Antibody variants against a DUF3081 domain-containing protein

The target is a DUF3081 domain-containing protein from Alteromonadales: MRIELQELKEEMIARGVNESIYAIDTLPSYEGFCIYDARSEIEVFYFERGNRFELQRFKDVQEAITCFKQLVFNEK

The starting antibody Fv, numbered sequentially along each chain: VH: QVQLVQSGAEVKKPGASVKVSCKAFGYTFTSHSMHWVRQAPGQGLEWVGWIFIKFGLIKYAQKFQGRVTMTRDTSISTAYMELSRLRSDDTAVYYCARDYKDGRYGYFDVWGQGTMVTVSS VL: DIQMTQSPSSVSASVGDRVTIACRASQDIKSDLNWYQQRPGKAPQLLIYAASTLQSGVPSRFSGSGSGTDFTLTINSLQPEDFATYYCQQTILLDATFGGGTKLEIK

Folding the sequences together gives this model.
């Protein structure tokens, strides 16, 4: 796991975010917003009961993290 | 007072299209996904597809792929299902249903009253 | 795709009877099974979710059991208003498939 994504995971835990509604570099069990290092790009997607819905791709991991956090915290 | 109110009955000829509306009341429309389910006369329930209201994400049953379009207008809390190239075996009552979750468990807790679509020559 | 098979397709019973309805999934769906009641001319209504959890306002004469692939809806002391069609539904996948239905008729 990239250092930036590991730091993000630690931040999400420290903020007490419900771990069942997001995933970092993995899939959620049932549903959630996901950020995933696909090697060539960072993917931000939604997962729902066996289905993956791509929302956006990024070359820059910090842009991907910003997008992911906006989705999880329901920010504009 | 959670309620889904659907548009009225439609009579269509084969080859036409129909667009059914489903207006939501009493809850935050963008906080839930919605399903469409149909029921031909005397038959069981058939899943047509799903829309995640907030982002407009969609999934259709393979049977309807290429003929169904699901959309929504969040400004008026309304979902739509459009079915094109109608055939006589598309005659059915079409329902919208809210996907509600209790933890990981999803279920259709509120259904619209149904919209009868009759396809006849 | 997950196939849901209900049995029987219809059943006749008297008021006061105990009725059981079976639902079988083609693969393990854990406890992700719902039961709906549809009265003639009406939209379906949720009875039970998560295999055994009664929806608010559903009479206690309804119960659900099972996990994995085999599930049962039980109606104890059948009432006249229970004359309806009953559907199971899996929701472990987004493509929420239904059983074929069981029509409950009063003798």

All structures and binding outcomes here are computed predictions, with no experiment behind them.

What do heavy-chain F55R and K101A do to the starting design? Prediction: they are expected to reduce affinity sharply. Originally, F55 rests against target F33 and L71, while K101 forms salt bridges with target E31 and E48. The variant has no reliable binding pose, perhaps because it both charges a hydrophobic contact and removes those bridges.

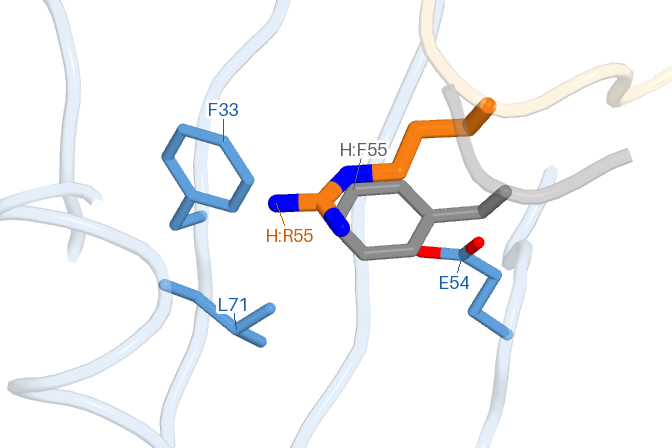
Heavy-chain F55R near target F33, E54 and L71, with the old side chain gray, the new one orange and target residues blue. The close-ups each come from a single predicted structure, whose polar contacts are dashed; the description keeps to bonds found in a majority of the models.

How about heavy-chain L57R with light-chain I92D and L94Q? Prediction: the complex is strongly destabilized. L57 normally covers target Y46, F53 and L55, and L94 lies against target E48, R49, N51 and F53. Polar replacements may spoil this packing, though the new arrangement is uncertain.

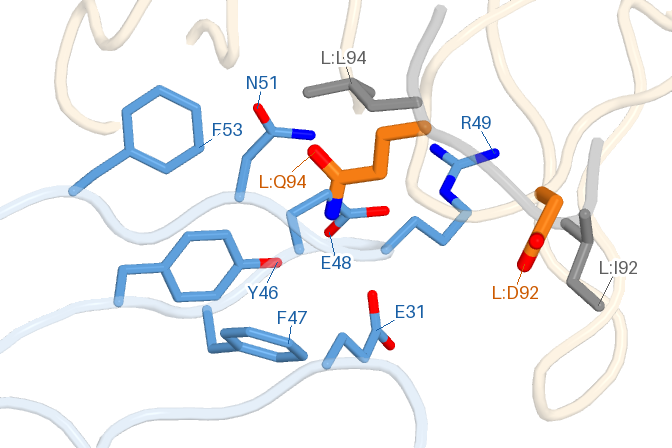
Light-chain L94Q and I92D, overlaid on the earlier pose, near target E48, R49, N51 and F53.

What follows from heavy-chain H35E with light-chain I92W and D95T? Prediction: they are very damaging, so the start remains the running best. H35 and I92 only graze target R49, as D95 does target N51. Such faint contacts cannot explain why the model now struggles to place the antibody.

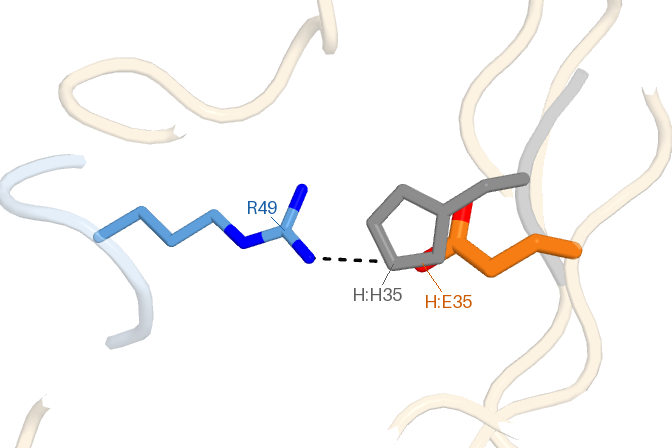
Heavy-chain H35E beside target R49.

How do heavy-chain F52N and light-chain T91Y fare? Prediction: the pair is expected to enhance affinity and becomes the running best. N52 gives up most of the packing against target Y46. However, where T91 hardly reaches target R49, Y91 lies against it and adds a hydrogen bond involving the backbone.

Heavy-chain R104 also gains a backbone hydrogen bond to target R49, while heavy-chain D99 loses its salt bridge there and light-chain K30 loses its hydrogen bond to target Y30. Closer packing around the arginine may outweigh these losses, but neither substitution is tested alone.

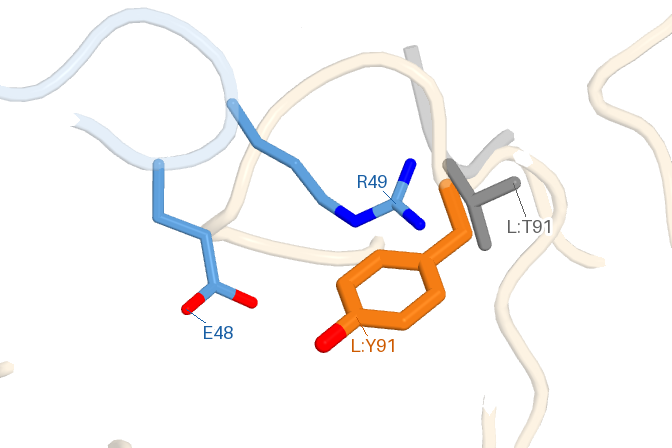
Light-chain T91Y with target E48 and R49.

What happens on adding heavy-chain F55L and G106H? Prediction: they stabilize the complex, and both carry forward. The leucine keeps contact with target F33 and trades target L71 for Y46. Histidine puts a side chain where glycine has none, leaning on target R49 and hydrogen-bonding to it and target E31, which plausibly helps. Heavy-chain D99 regains its salt bridge, although K101 loses its bridge to target E48 and R104 its new backbone bond.

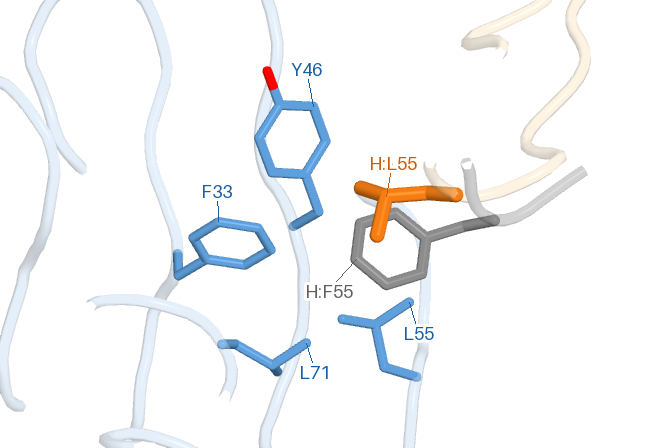
Heavy-chain F55L among target F33, Y46, L55 and L71.

Where do heavy-chain L57M and R104Y with light-chain L93W lead? Prediction: affinity is expected to fall steeply. M57 keeps the same partners, and W93 loses only a glancing contact with target G50. Y104 still meets target Y30 but lacks arginine's hydrogen bond. These modest changes do not fully explain the drop.

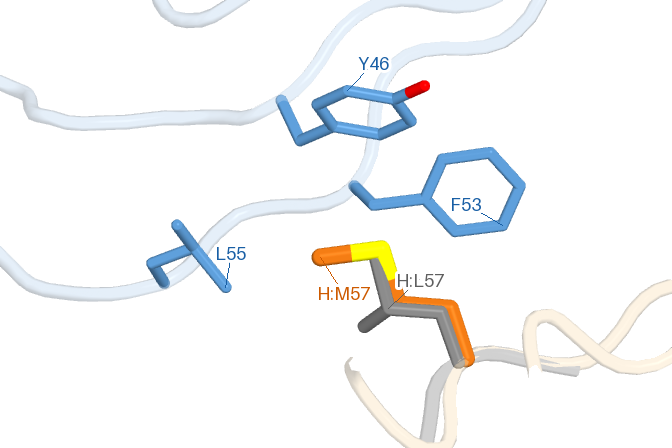
Heavy-chain L57M with target Y46, F53 and L55.

What about heavy-chain K54T and K59N? Prediction: they are damaging relative to the running best. The lysines hydrogen-bond to target N74 and N51, respectively, and both bonds disappear. T54 makes no lasting contact and N59 settles against target F53, suggesting that the shorter side chains cannot reach the old partners.

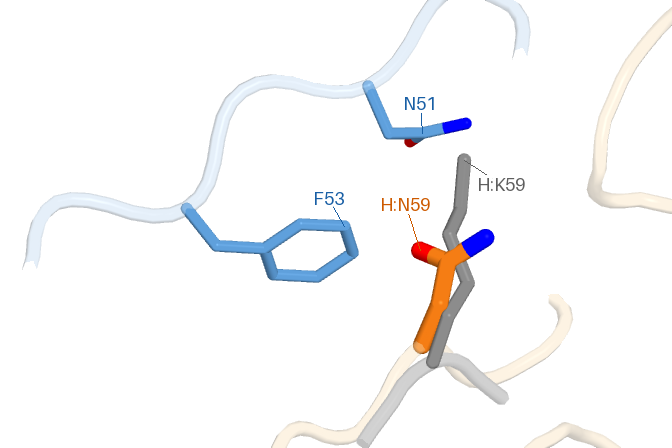
Heavy-chain K59N near target N51 and F53.

How does the complex respond to heavy-chain W50K and R104V? Prediction: it is greatly destabilized, and no dependable pose emerges. In the running best, W50 spans target E48 and F53, and R104 packs against and hydrogen-bonds to target Y30. Lysine and valine probably cannot cover the same surfaces.

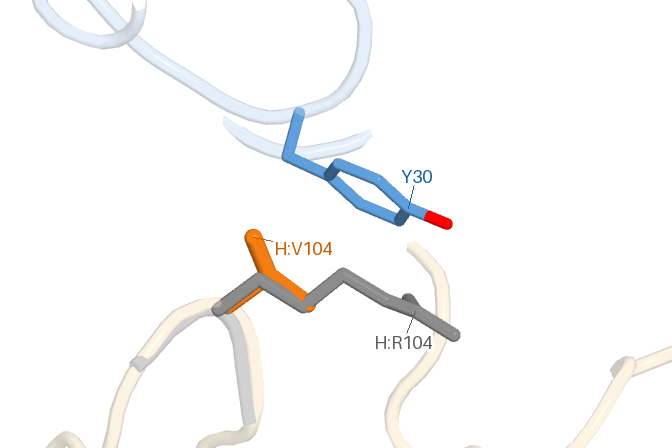
Heavy-chain R104V, overlaid on the earlier pose, beside target Y30.

What comes of heavy-chain K54E with light-chain I92L? Prediction: a large reduction in affinity is expected. E54 loses lysine's hydrogen bond to target N74, while L92, like isoleucine, merely brushes target R49. The charge reversal may be unfavorable against this acidic target, though this round does not isolate it.

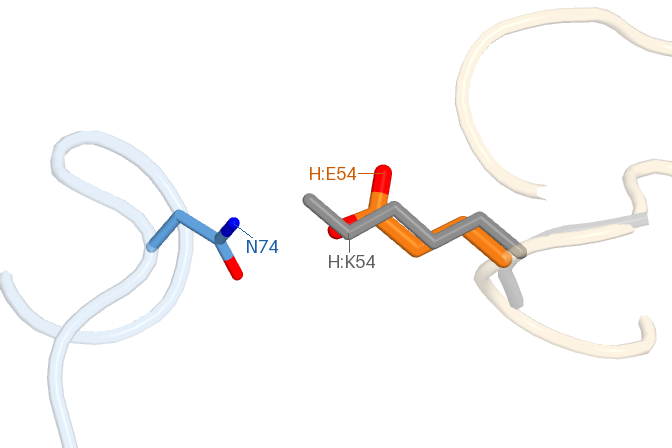
Heavy-chain K54E beside target N74.

What if heavy-chain W50Y and L57W accompany light-chain Y91H? Prediction: the combination is severely damaging. With no trustworthy pose, only the old contacts offer clues. W50 and L57 share target F53, and Y91 packs against and hydrogen-bonds to target R49, so resizing all three may upset a close fit.

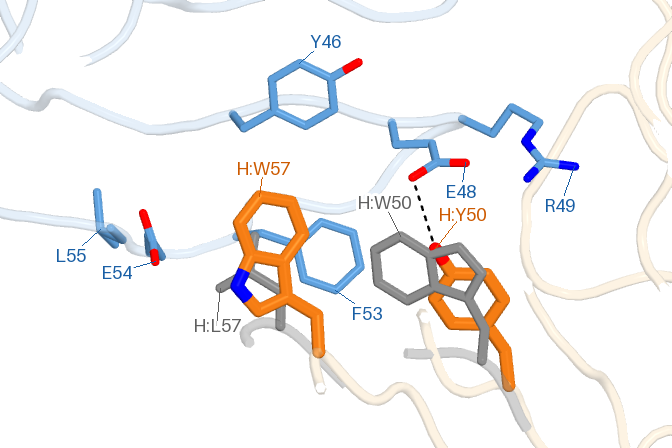
Heavy-chain L57W and W50Y near target Y46, E48, F53 and L55.

How do heavy-chain R104I and light-chain L94K compare with the running best? Prediction: they strongly destabilize the complex, leaving its geometry unresolved. Isoleucine's side chain cannot reproduce the hydrogen bond to target Y30. Lysine would bring positive charge beside target R49, where leucine provides nonpolar packing.

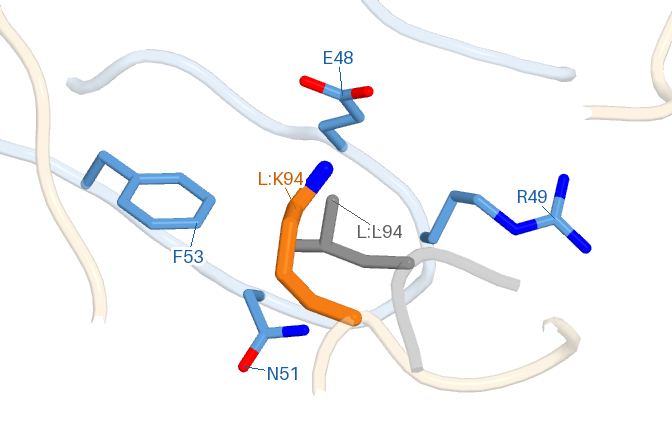
Light-chain L94K among target E48, R49, N51 and F53.

And heavy-chain W50F with light-chain L94H? Prediction: these are expected to reduce affinity greatly. Both original residues touch target E48 and F53. A smaller ring and a more polar neighbor may cover that patch poorly, but the variant cannot be placed with confidence.

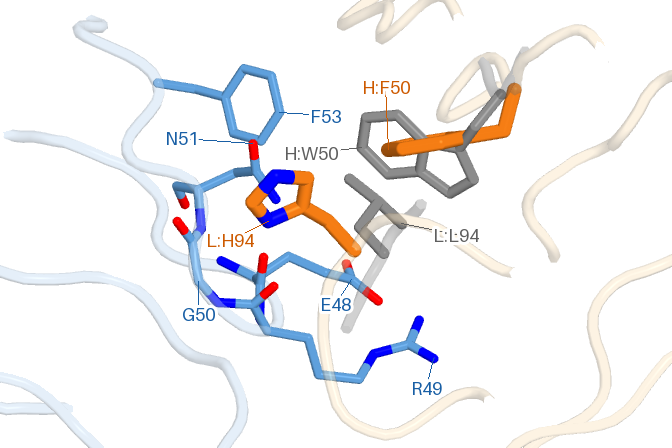
Light-chain L94H and heavy-chain W50F, overlaid on the earlier pose, near target E48, R49, N51 and F53.

What is the effect of heavy-chain I58V and R104V? Prediction: the pair is highly damaging. Position 58 only skims target F53 either way. V104 retains packing against target Y30 without the hydrogen bond, and heavy-chain D99 loses its salt bridge to target R49. Those lost polar contacts may contribute.

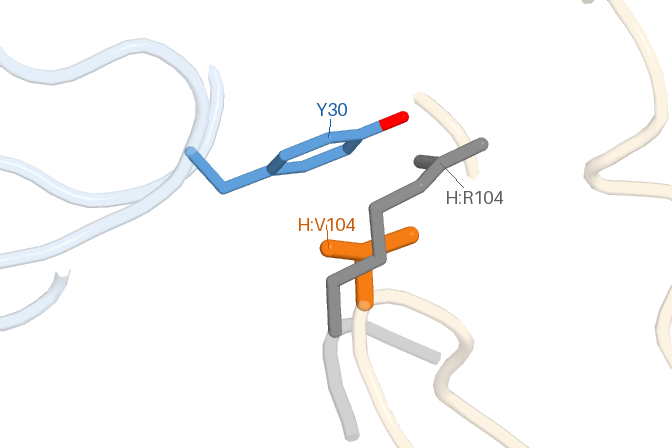
Heavy-chain R104V with target Y30.

What does heavy-chain H106F do alongside light-chain S31K and I92K? Prediction: the trio is advantageous and joins the running best. F106 gives up histidine's hydrogen bonds but packs across target Y30, E31 and R49. Light-chain D32 gains packing and a hydrogen bond with target Y30, as heavy-chain R104 loses its own bond there. Neither new lysine makes substantial contact, so broader packing is a plausible explanation, though their added charge could also matter.

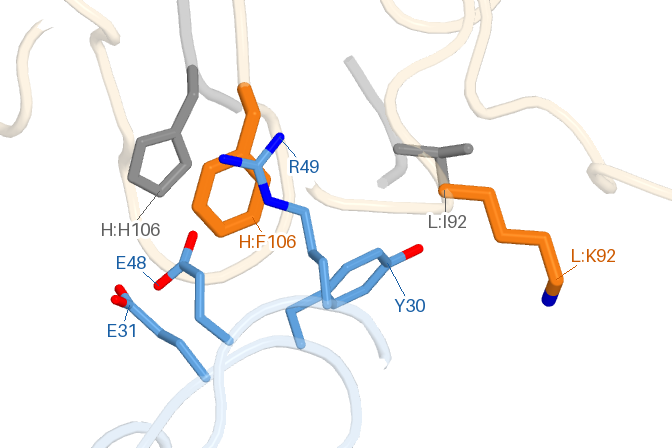
Heavy-chain H106F and light-chain I92K with target Y30, E31, E48 and R49.

How do heavy-chain W50R and F106E play out? Prediction: they destabilize the complex substantially. R50 forms a salt bridge with target E48, and E106 another with target R49. However, their predecessors' aromatic packing is gone, heavy-chain D99 loses its bridge, and E106 sits near the like charges of target E31 and E48. The new bridges apparently cannot compensate.

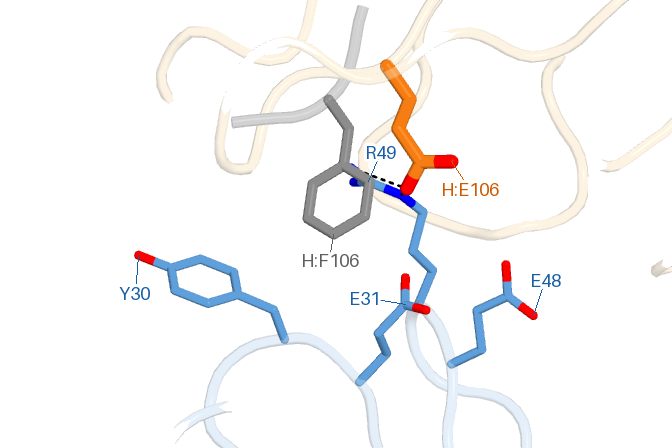
Heavy-chain F106E among target Y30, E31, E48 and R49.

What about light-chain Y91V, K92T and L94R? Prediction: affinity is expected to be much reduced, and no convincing pose forms. Y91 and K92 only graze target R49 in the running best, whereas L94 nestles against target E48, R49 and N51, with a backbone-to-backbone hydrogen bond to R49. A longer, positive side chain could disturb that fit.

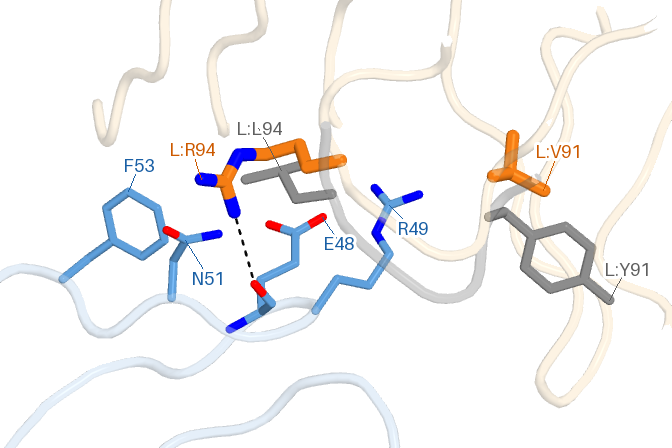
Light-chain L94R and Y91V near target E48, R49, N51 and F53.

The overall best carries heavy-chain F52N, F55L and G106F (by way of histidine), plus light-chain S31K, T91Y and I92K. Its interface is confidently modelled, and the complex is predicted to be far more stable than at the start.

Its sequence: VH: QVQLVQSGAEVKKPGASVKVSCKAFGYTFTSHSMHWVRQAPGQGLEWVGWINIKLGLIKYAQKFQGRVTMTRDTSISTAYMELSRLRSDDTAVYYCARDYKDGRYFYFDVWGQGTMVTVSS VL: DIQMTQSPSSVSASVGDRVTIACRASQDIKKDLNWYQQRPGKAPQLLIYAASTLQSGVPSRFSGSGSGTDFTLTINSLQPEDFATYYCQQYKLLDATFGGGTKLEIK

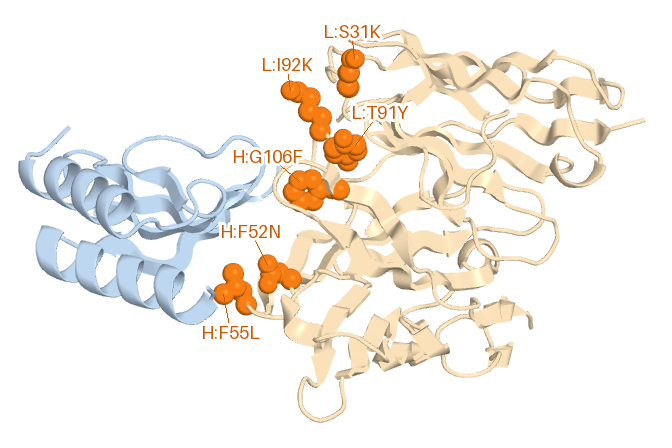
The whole final complex, with the target pale blue, the antibody pale orange and side chains that differ from the start as orange spheres.

Against this target, the predictions favor hydrophobic packing supported by polar contacts. Heavy-chain W50 covers target E48 and F53, heavy-chain L55 and L57 together meet target F33, Y46 and F53, and light-chain L94 fits against target E48, R49 and N51. The preferred designs also carry rings near target R49, with phenylalanine at heavy-chain 106 and tyrosine at light-chain 91. Heavy-chain K59, D99 and K101 supply polar partners for target N51, R49 and E31, respectively, while heavy-chain R104 and light-chain D32 engage target Y30.

The predictions disfavor charged or polar replacements for the contact leucines, and acidic residues at heavy-chain 54 or 106. Every variant that replaces heavy-chain W50, L57 or R104, or light-chain L94, also fares much worse. Because each round combines substitutions, these preferences remain inferences for any single position.